The starting design is a 64-residue minibinder that lays its first and third helices against a response regulator receiver domain-containing protein from Methylocapsa.

Target: MPDKSVVLVVEDEPFVRELIVLELEDAGFEVVTAESGDEAAYILPKMARIDLLLTDIRMPGKVNGWFLADMARCRRPNLPVIYTSGFSPQHDKEVEDSIFLPKPYRAGEVLNALRQLNLREAAV

Starting binder: MSKIEKLLSRLSKYLKKNGYDVTLETLIKLYKKNKKNFGLYIIDFKKAVKTGNPKYVKEVLKYA

Binder helix 1 lies along a target helix bearing Phe15, Glu18, Leu19 and Leu22. Binder helix 3 meets the same helix at Phe15, Val16 and Leu19, and reaches the target's loop residues Glu13, Pro104 and Arg106, as well as nearby Glu109. Every structure here, and every gain, loss or lack of change, is computed rather than measured. Each mutant is made from, and compared with, the best design so far, called the parent sequence.

What does Y31K do? The binder's Tyr31, on helix 2, only grazes the target's Leu19 and Glu23.

Prediction: The mutation is tolerated, with computed binding about the same, and the parent sequence stays. Lysine brushes the same residues just as lightly, so this position probably contributes little.

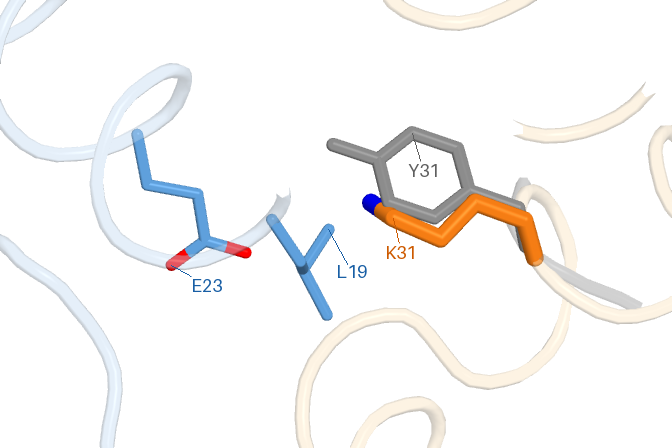
Y31K beside the target's Leu19 and Glu23, with the old side chain gray, the new one orange and target residues blue. Each close-up shows one of several predicted models, with close polar atoms joined by dashes; a bond that most other predictions lack is treated as absent in the text.

How does G39L fare? Gly39, on binder helix 3, makes only faint contact with the target's Val16 and Leu19.

Prediction: Computed binding goes up, and this mutant becomes the parent sequence. Leucine packs against the target's Val16, Ile20 and Lys103, probably filling hydrophobic space that glycine leaves empty. Nearby, the binder's Ile42 gains target Leu19, while its Ile43 loses Val16.

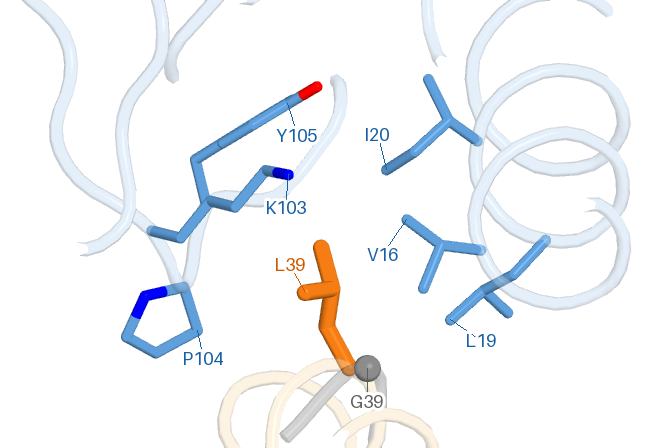
G39L among the target's Val16, Leu19, Ile20 and Lys103.

What follows from K36G? The binder's Lys36, on helix 3, rests against target Pro104 and Arg106 and forms a salt bridge with Glu109.

Prediction: Predicted binding is weaker, so Lys36 stays. Glycine keeps only a light touch on Arg106, and neighbouring contacts rearrange. The likely cost is losing both a charge pair and the long hydrocarbon stem that lies on the target loop.

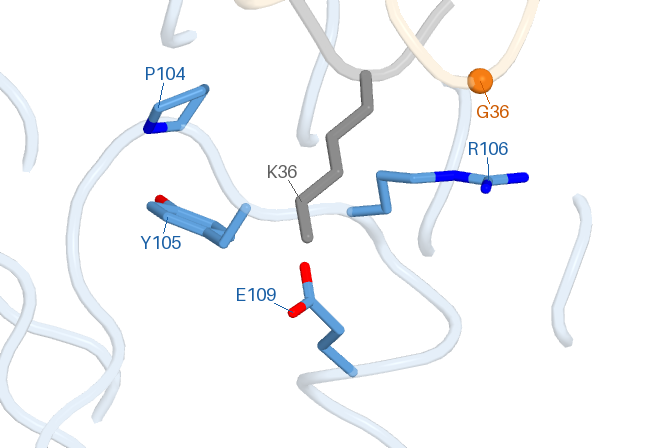
K36G near the target's Pro104, Arg106 and Glu109.

What is the effect of I42V? Ile42, on binder helix 3, packs against the target's Phe15, Val16 and Leu19.

Prediction: Computed binding goes down sharply, and the mutation is dropped. Valine retains only Phe15. Although just one carbon smaller, it seems too short to span this hydrophobic patch.

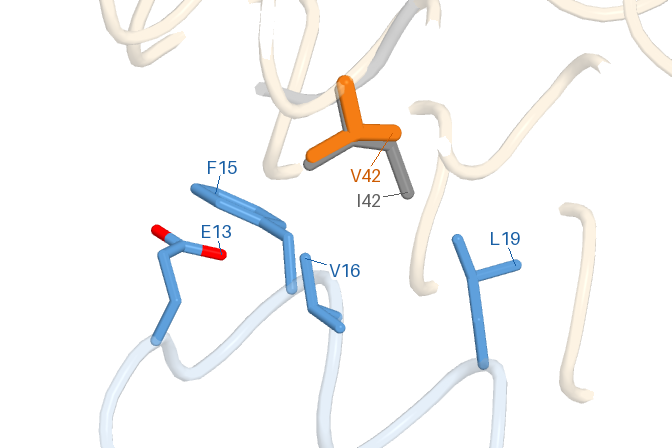
I42V facing the target's Phe15, Val16 and Leu19.

What happens with L39I? The binder's Leu39 sits against target Val16, Ile20 and Lys103.

Prediction: Computed binding is essentially unchanged, and leucine remains. Isoleucine holds Val16 and Lys103 but not Ile20, while the binder's Phe38 takes over from Ile42 in touching target Leu19. Either branched hydrophobic side chain appears to fill the space adequately.

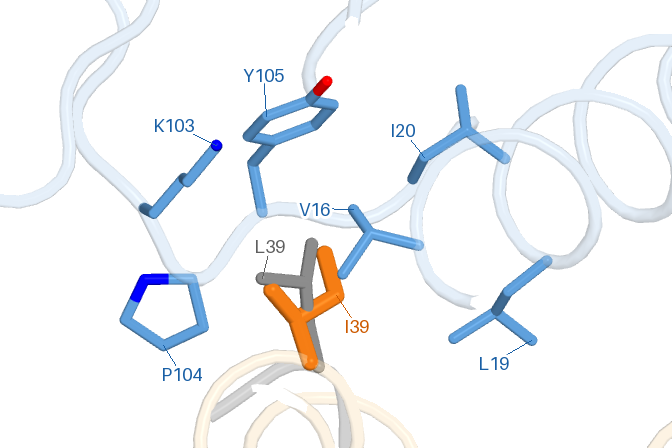
L39I with the target's Val16, Ile20 and Lys103.

How does K3T compare? Lys3, near the start of binder helix 1, leans on the target's Leu22.

Prediction: The mutation is predicted to be damaging and is set aside. Threonine still touches Leu22, so the contacts do not explain the drop. Its lower preference for helices is one possibility.

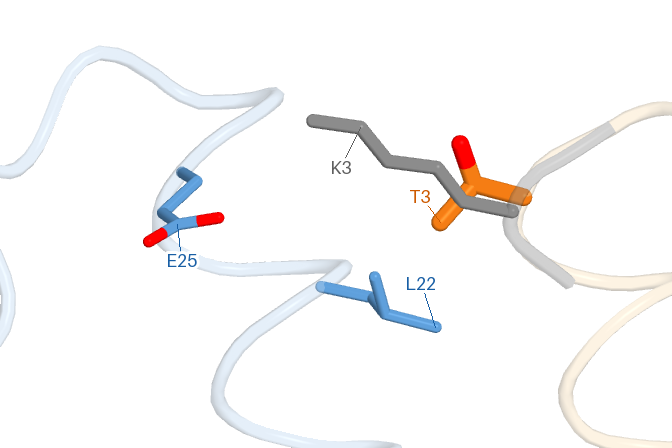
K3T next to the target's Leu22 and Glu25.

What comes of R10L? Arg10, on binder helix 1, forms a salt bridge with the target's Glu18.

Prediction: Predicted binding is far weaker, and arginine is kept. The mutant cannot be placed reliably on the target, so its contacts are uncertain. Leucine cannot pair with a carboxylate, which suggests that the salt bridge helps position the helix.

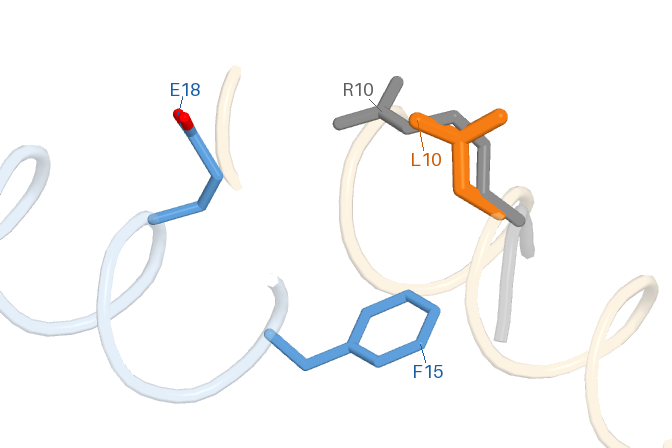
R10L by the target's Phe15 and Glu18.

What does L11F bring? The binder's Leu11, on helix 1, lies against target Phe15.

Prediction: This mutation is predicted to be severely damaging, leaving the parent sequence as it is. Phenylalanine also packs on Phe15, so the contacts offer no explanation. The larger, rigid ring may fit poorly where leucine sits.

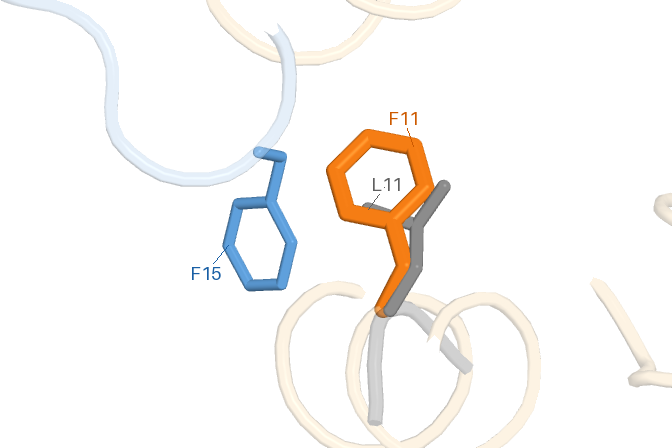
L11F against the target's Phe15.

How does K46A turn out? Lys46, on binder helix 3, both packs against the target's Glu13 and forms a salt bridge with it.

Prediction: The mutation is predicted to be advantageous, making G39L/K46A the parent sequence. Alanine still touches Glu13, and the binder's Lys50 takes up the salt bridge. On binder helix 1, Arg10 gains target Phe15, and Ile4 replaces Leu7 against target Leu22. A small, helix-favoring residue may let the binder settle better, though no single new contact can be credited.

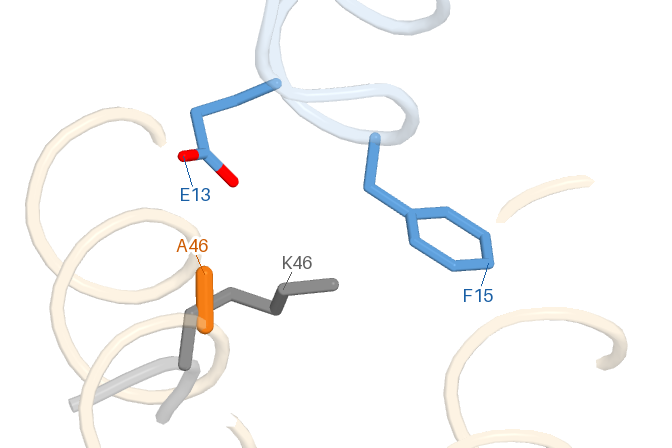
K46A close to the target's Glu13 and Phe15.

What about Y14H? Tyr14, on binder helix 1, packs against the target's Phe15.

Prediction: Histidine is tolerated, with no real shift in computed binding, and tyrosine stays. The smaller ring keeps the contact with Phe15, suggesting that either flat side chain can cover it.

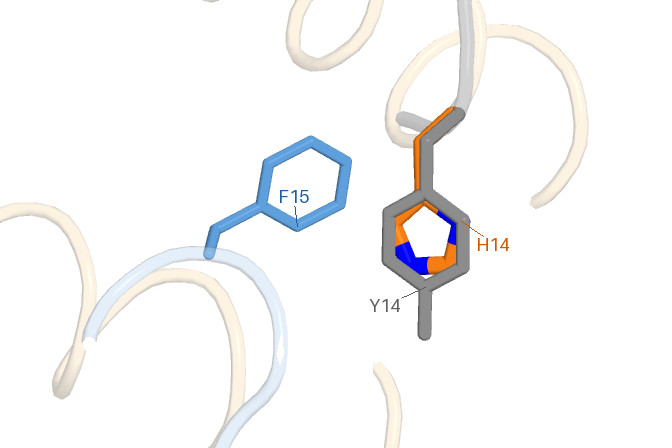
Y14H alongside the target's Phe15.

Where does L40V lead? The binder's Leu40, on helix 3, rests on target Pro104.

Prediction: Computed binding goes down steeply, so the mutant is discarded. Valine touches the target's Pro104, Tyr105 and Arg106, but the binder's Lys36 loses its packing on that loop and its salt bridge with Glu109. The shorter side chain seems to reseat helix 3, and the new contacts apparently do not compensate.

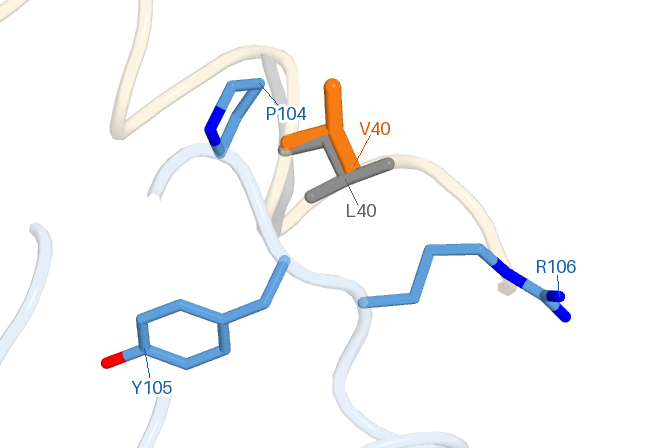
L40V at the target's Pro104, Tyr105 and Arg106, with the old binder laid onto the new pose.

What does K36G do in the G39L/K46A background? Here too, the binder's Lys36 lies on target Pro104 and Arg106 and pairs with Glu109.

Prediction: Predicted binding is again weaker, and lysine is retained. Glycine merely skims Pro104 and Arg106. With no other contacts changing, this strengthens the inference that the lysine side chain itself matters.

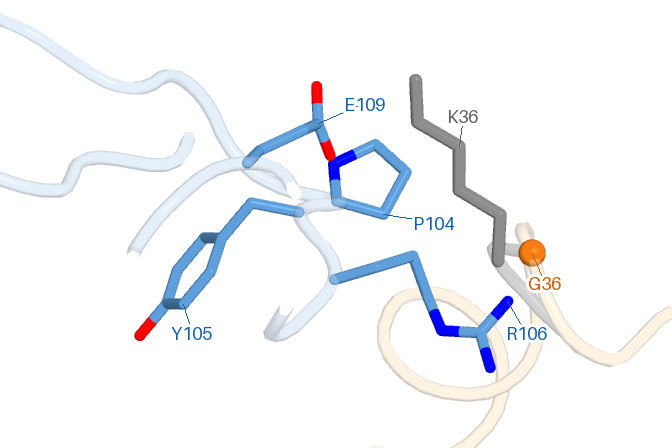
K36G in the G39L/K46A background, near the target's Pro104, Arg106 and Glu109.

What results from N37D? Asn37, on binder helix 3, scarcely reaches the target's Pro104.

Prediction: Predicted binding is much weaker, and the mutation is not carried forward. Aspartate forms a salt bridge with target Arg106, but the binder's Lys36 loses Pro104 and its own bridge to Glu109. The new charge pair may pull this region out of a better arrangement.

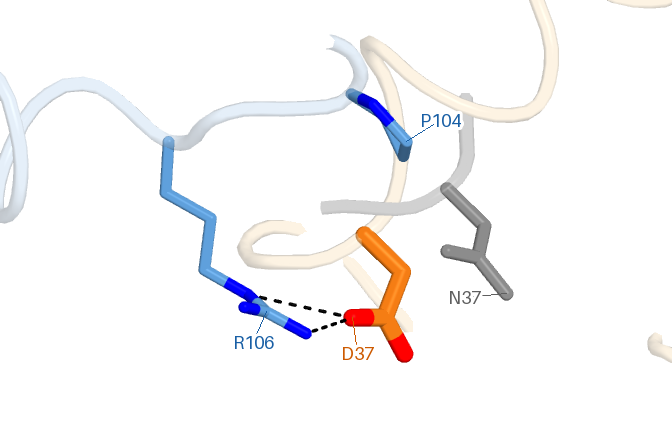
N37D with the target's Pro104 and Arg106.

How does K17E behave? Lys17, on binder helix 1, has no lasting contact with the target.

Prediction: The effect on computed binding is neutral, and the parent sequence stands. Glutamate makes no lasting contact either, so the reversed charge is probably too far from the target to matter.

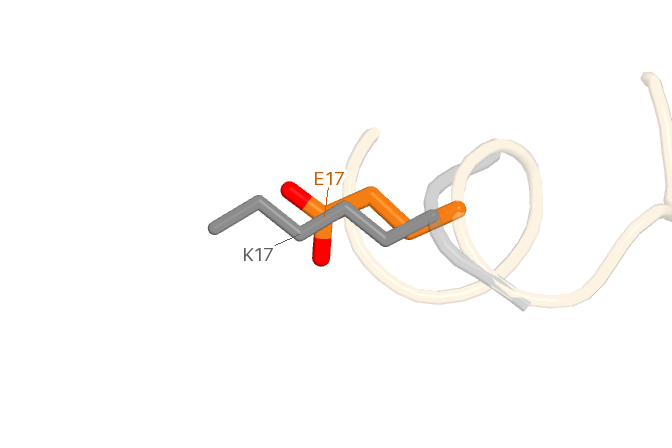
K17E, with no target residue close enough to be drawn.

What is the outcome of K50R? The binder's Lys50, on helix 3, forms a salt bridge with target Glu13.

Prediction: Computed binding holds about level, and lysine stays. Arginine keeps the charge but makes no persistent target contact. The bridge to Glu13 therefore looks dispensable, and is unlikely to be the main reason for the predicted gain from K46A.

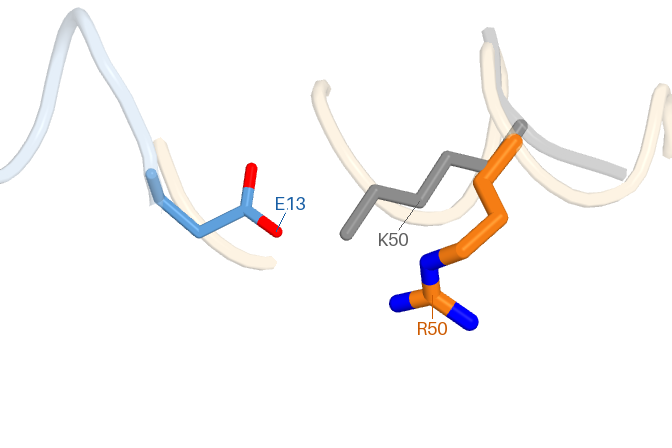
K50R near the target's Glu13.

What does L7F do? Leu7, on binder helix 1, packs against the target's Glu18 and Leu19.

Prediction: Phenylalanine is predicted to be tolerated but brings no clear gain, so leucine remains. The ring keeps both contacts and adds Phe15, while the binder's Ile4 loses target Leu22 and its Arg10 loses Phe15. These changes may roughly cancel.

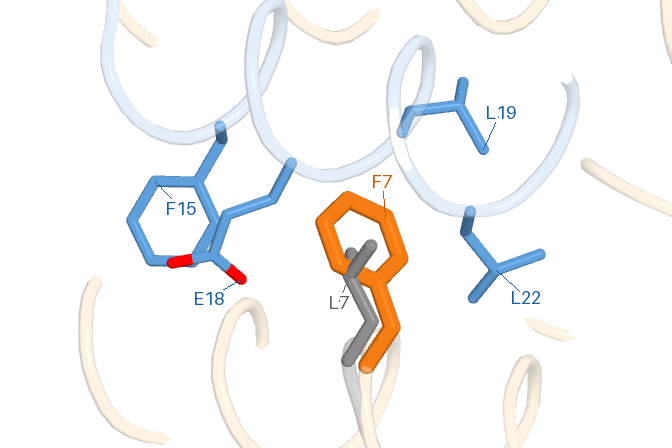
L7F over the target's Phe15, Glu18, Leu19 and Leu22.

The best design overall is G39L/K46A. Its predicted binding is far stronger than that of the starting design, and its interface is modelled with confidence.

Final binder: MSKIEKLLSRLSKYLKKNGYDVTLETLIKLYKKNKKNFLLYIIDFAKAVKTGNPKYVKEVLKYA

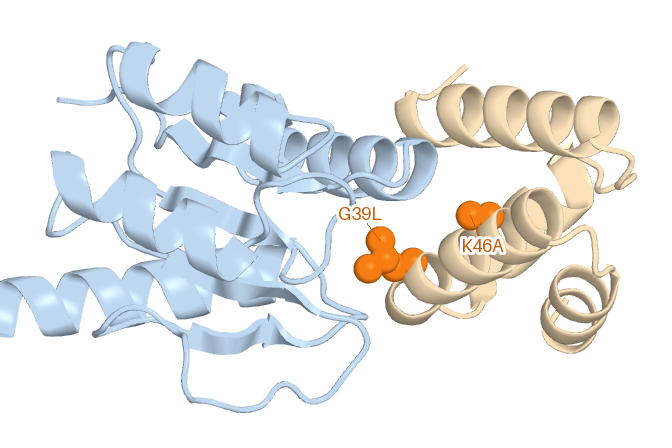
The whole final complex, with the target pale blue, the binder pale orange and the side chains changed by G39L/K46A as orange spheres.

The predictions favor a binder that covers the target's hydrophobic patch of Phe15, Val16, Leu19 and Ile20 with closely fitting side chains. That means leucine or isoleucine at binder position 39, isoleucine rather than valine at 42, and leucine rather than phenylalanine at 11. Binder position 7 accepts leucine or phenylalanine, and position 14 tyrosine or histidine.

Around that patch, the predictions favor binder Arg10 paired with target Glu18, binder Lys36 stretched across the target loop to Glu109, and binder Leu40 on target Pro104. They also prefer lysine to threonine at binder position 3, and alanine to lysine at 46, beside target Glu13. Binder positions 17, 31 and 50 accept the substitutions tried.

The changes to avoid, by these predictions, are shortening the binder's side chains at 36, 40 or 42, making position 10 hydrophobic, and placing aspartate at 37. Added contacts or a new salt bridge do not appear to help here when they come at the expense of the hold that binder Lys36 has on the target.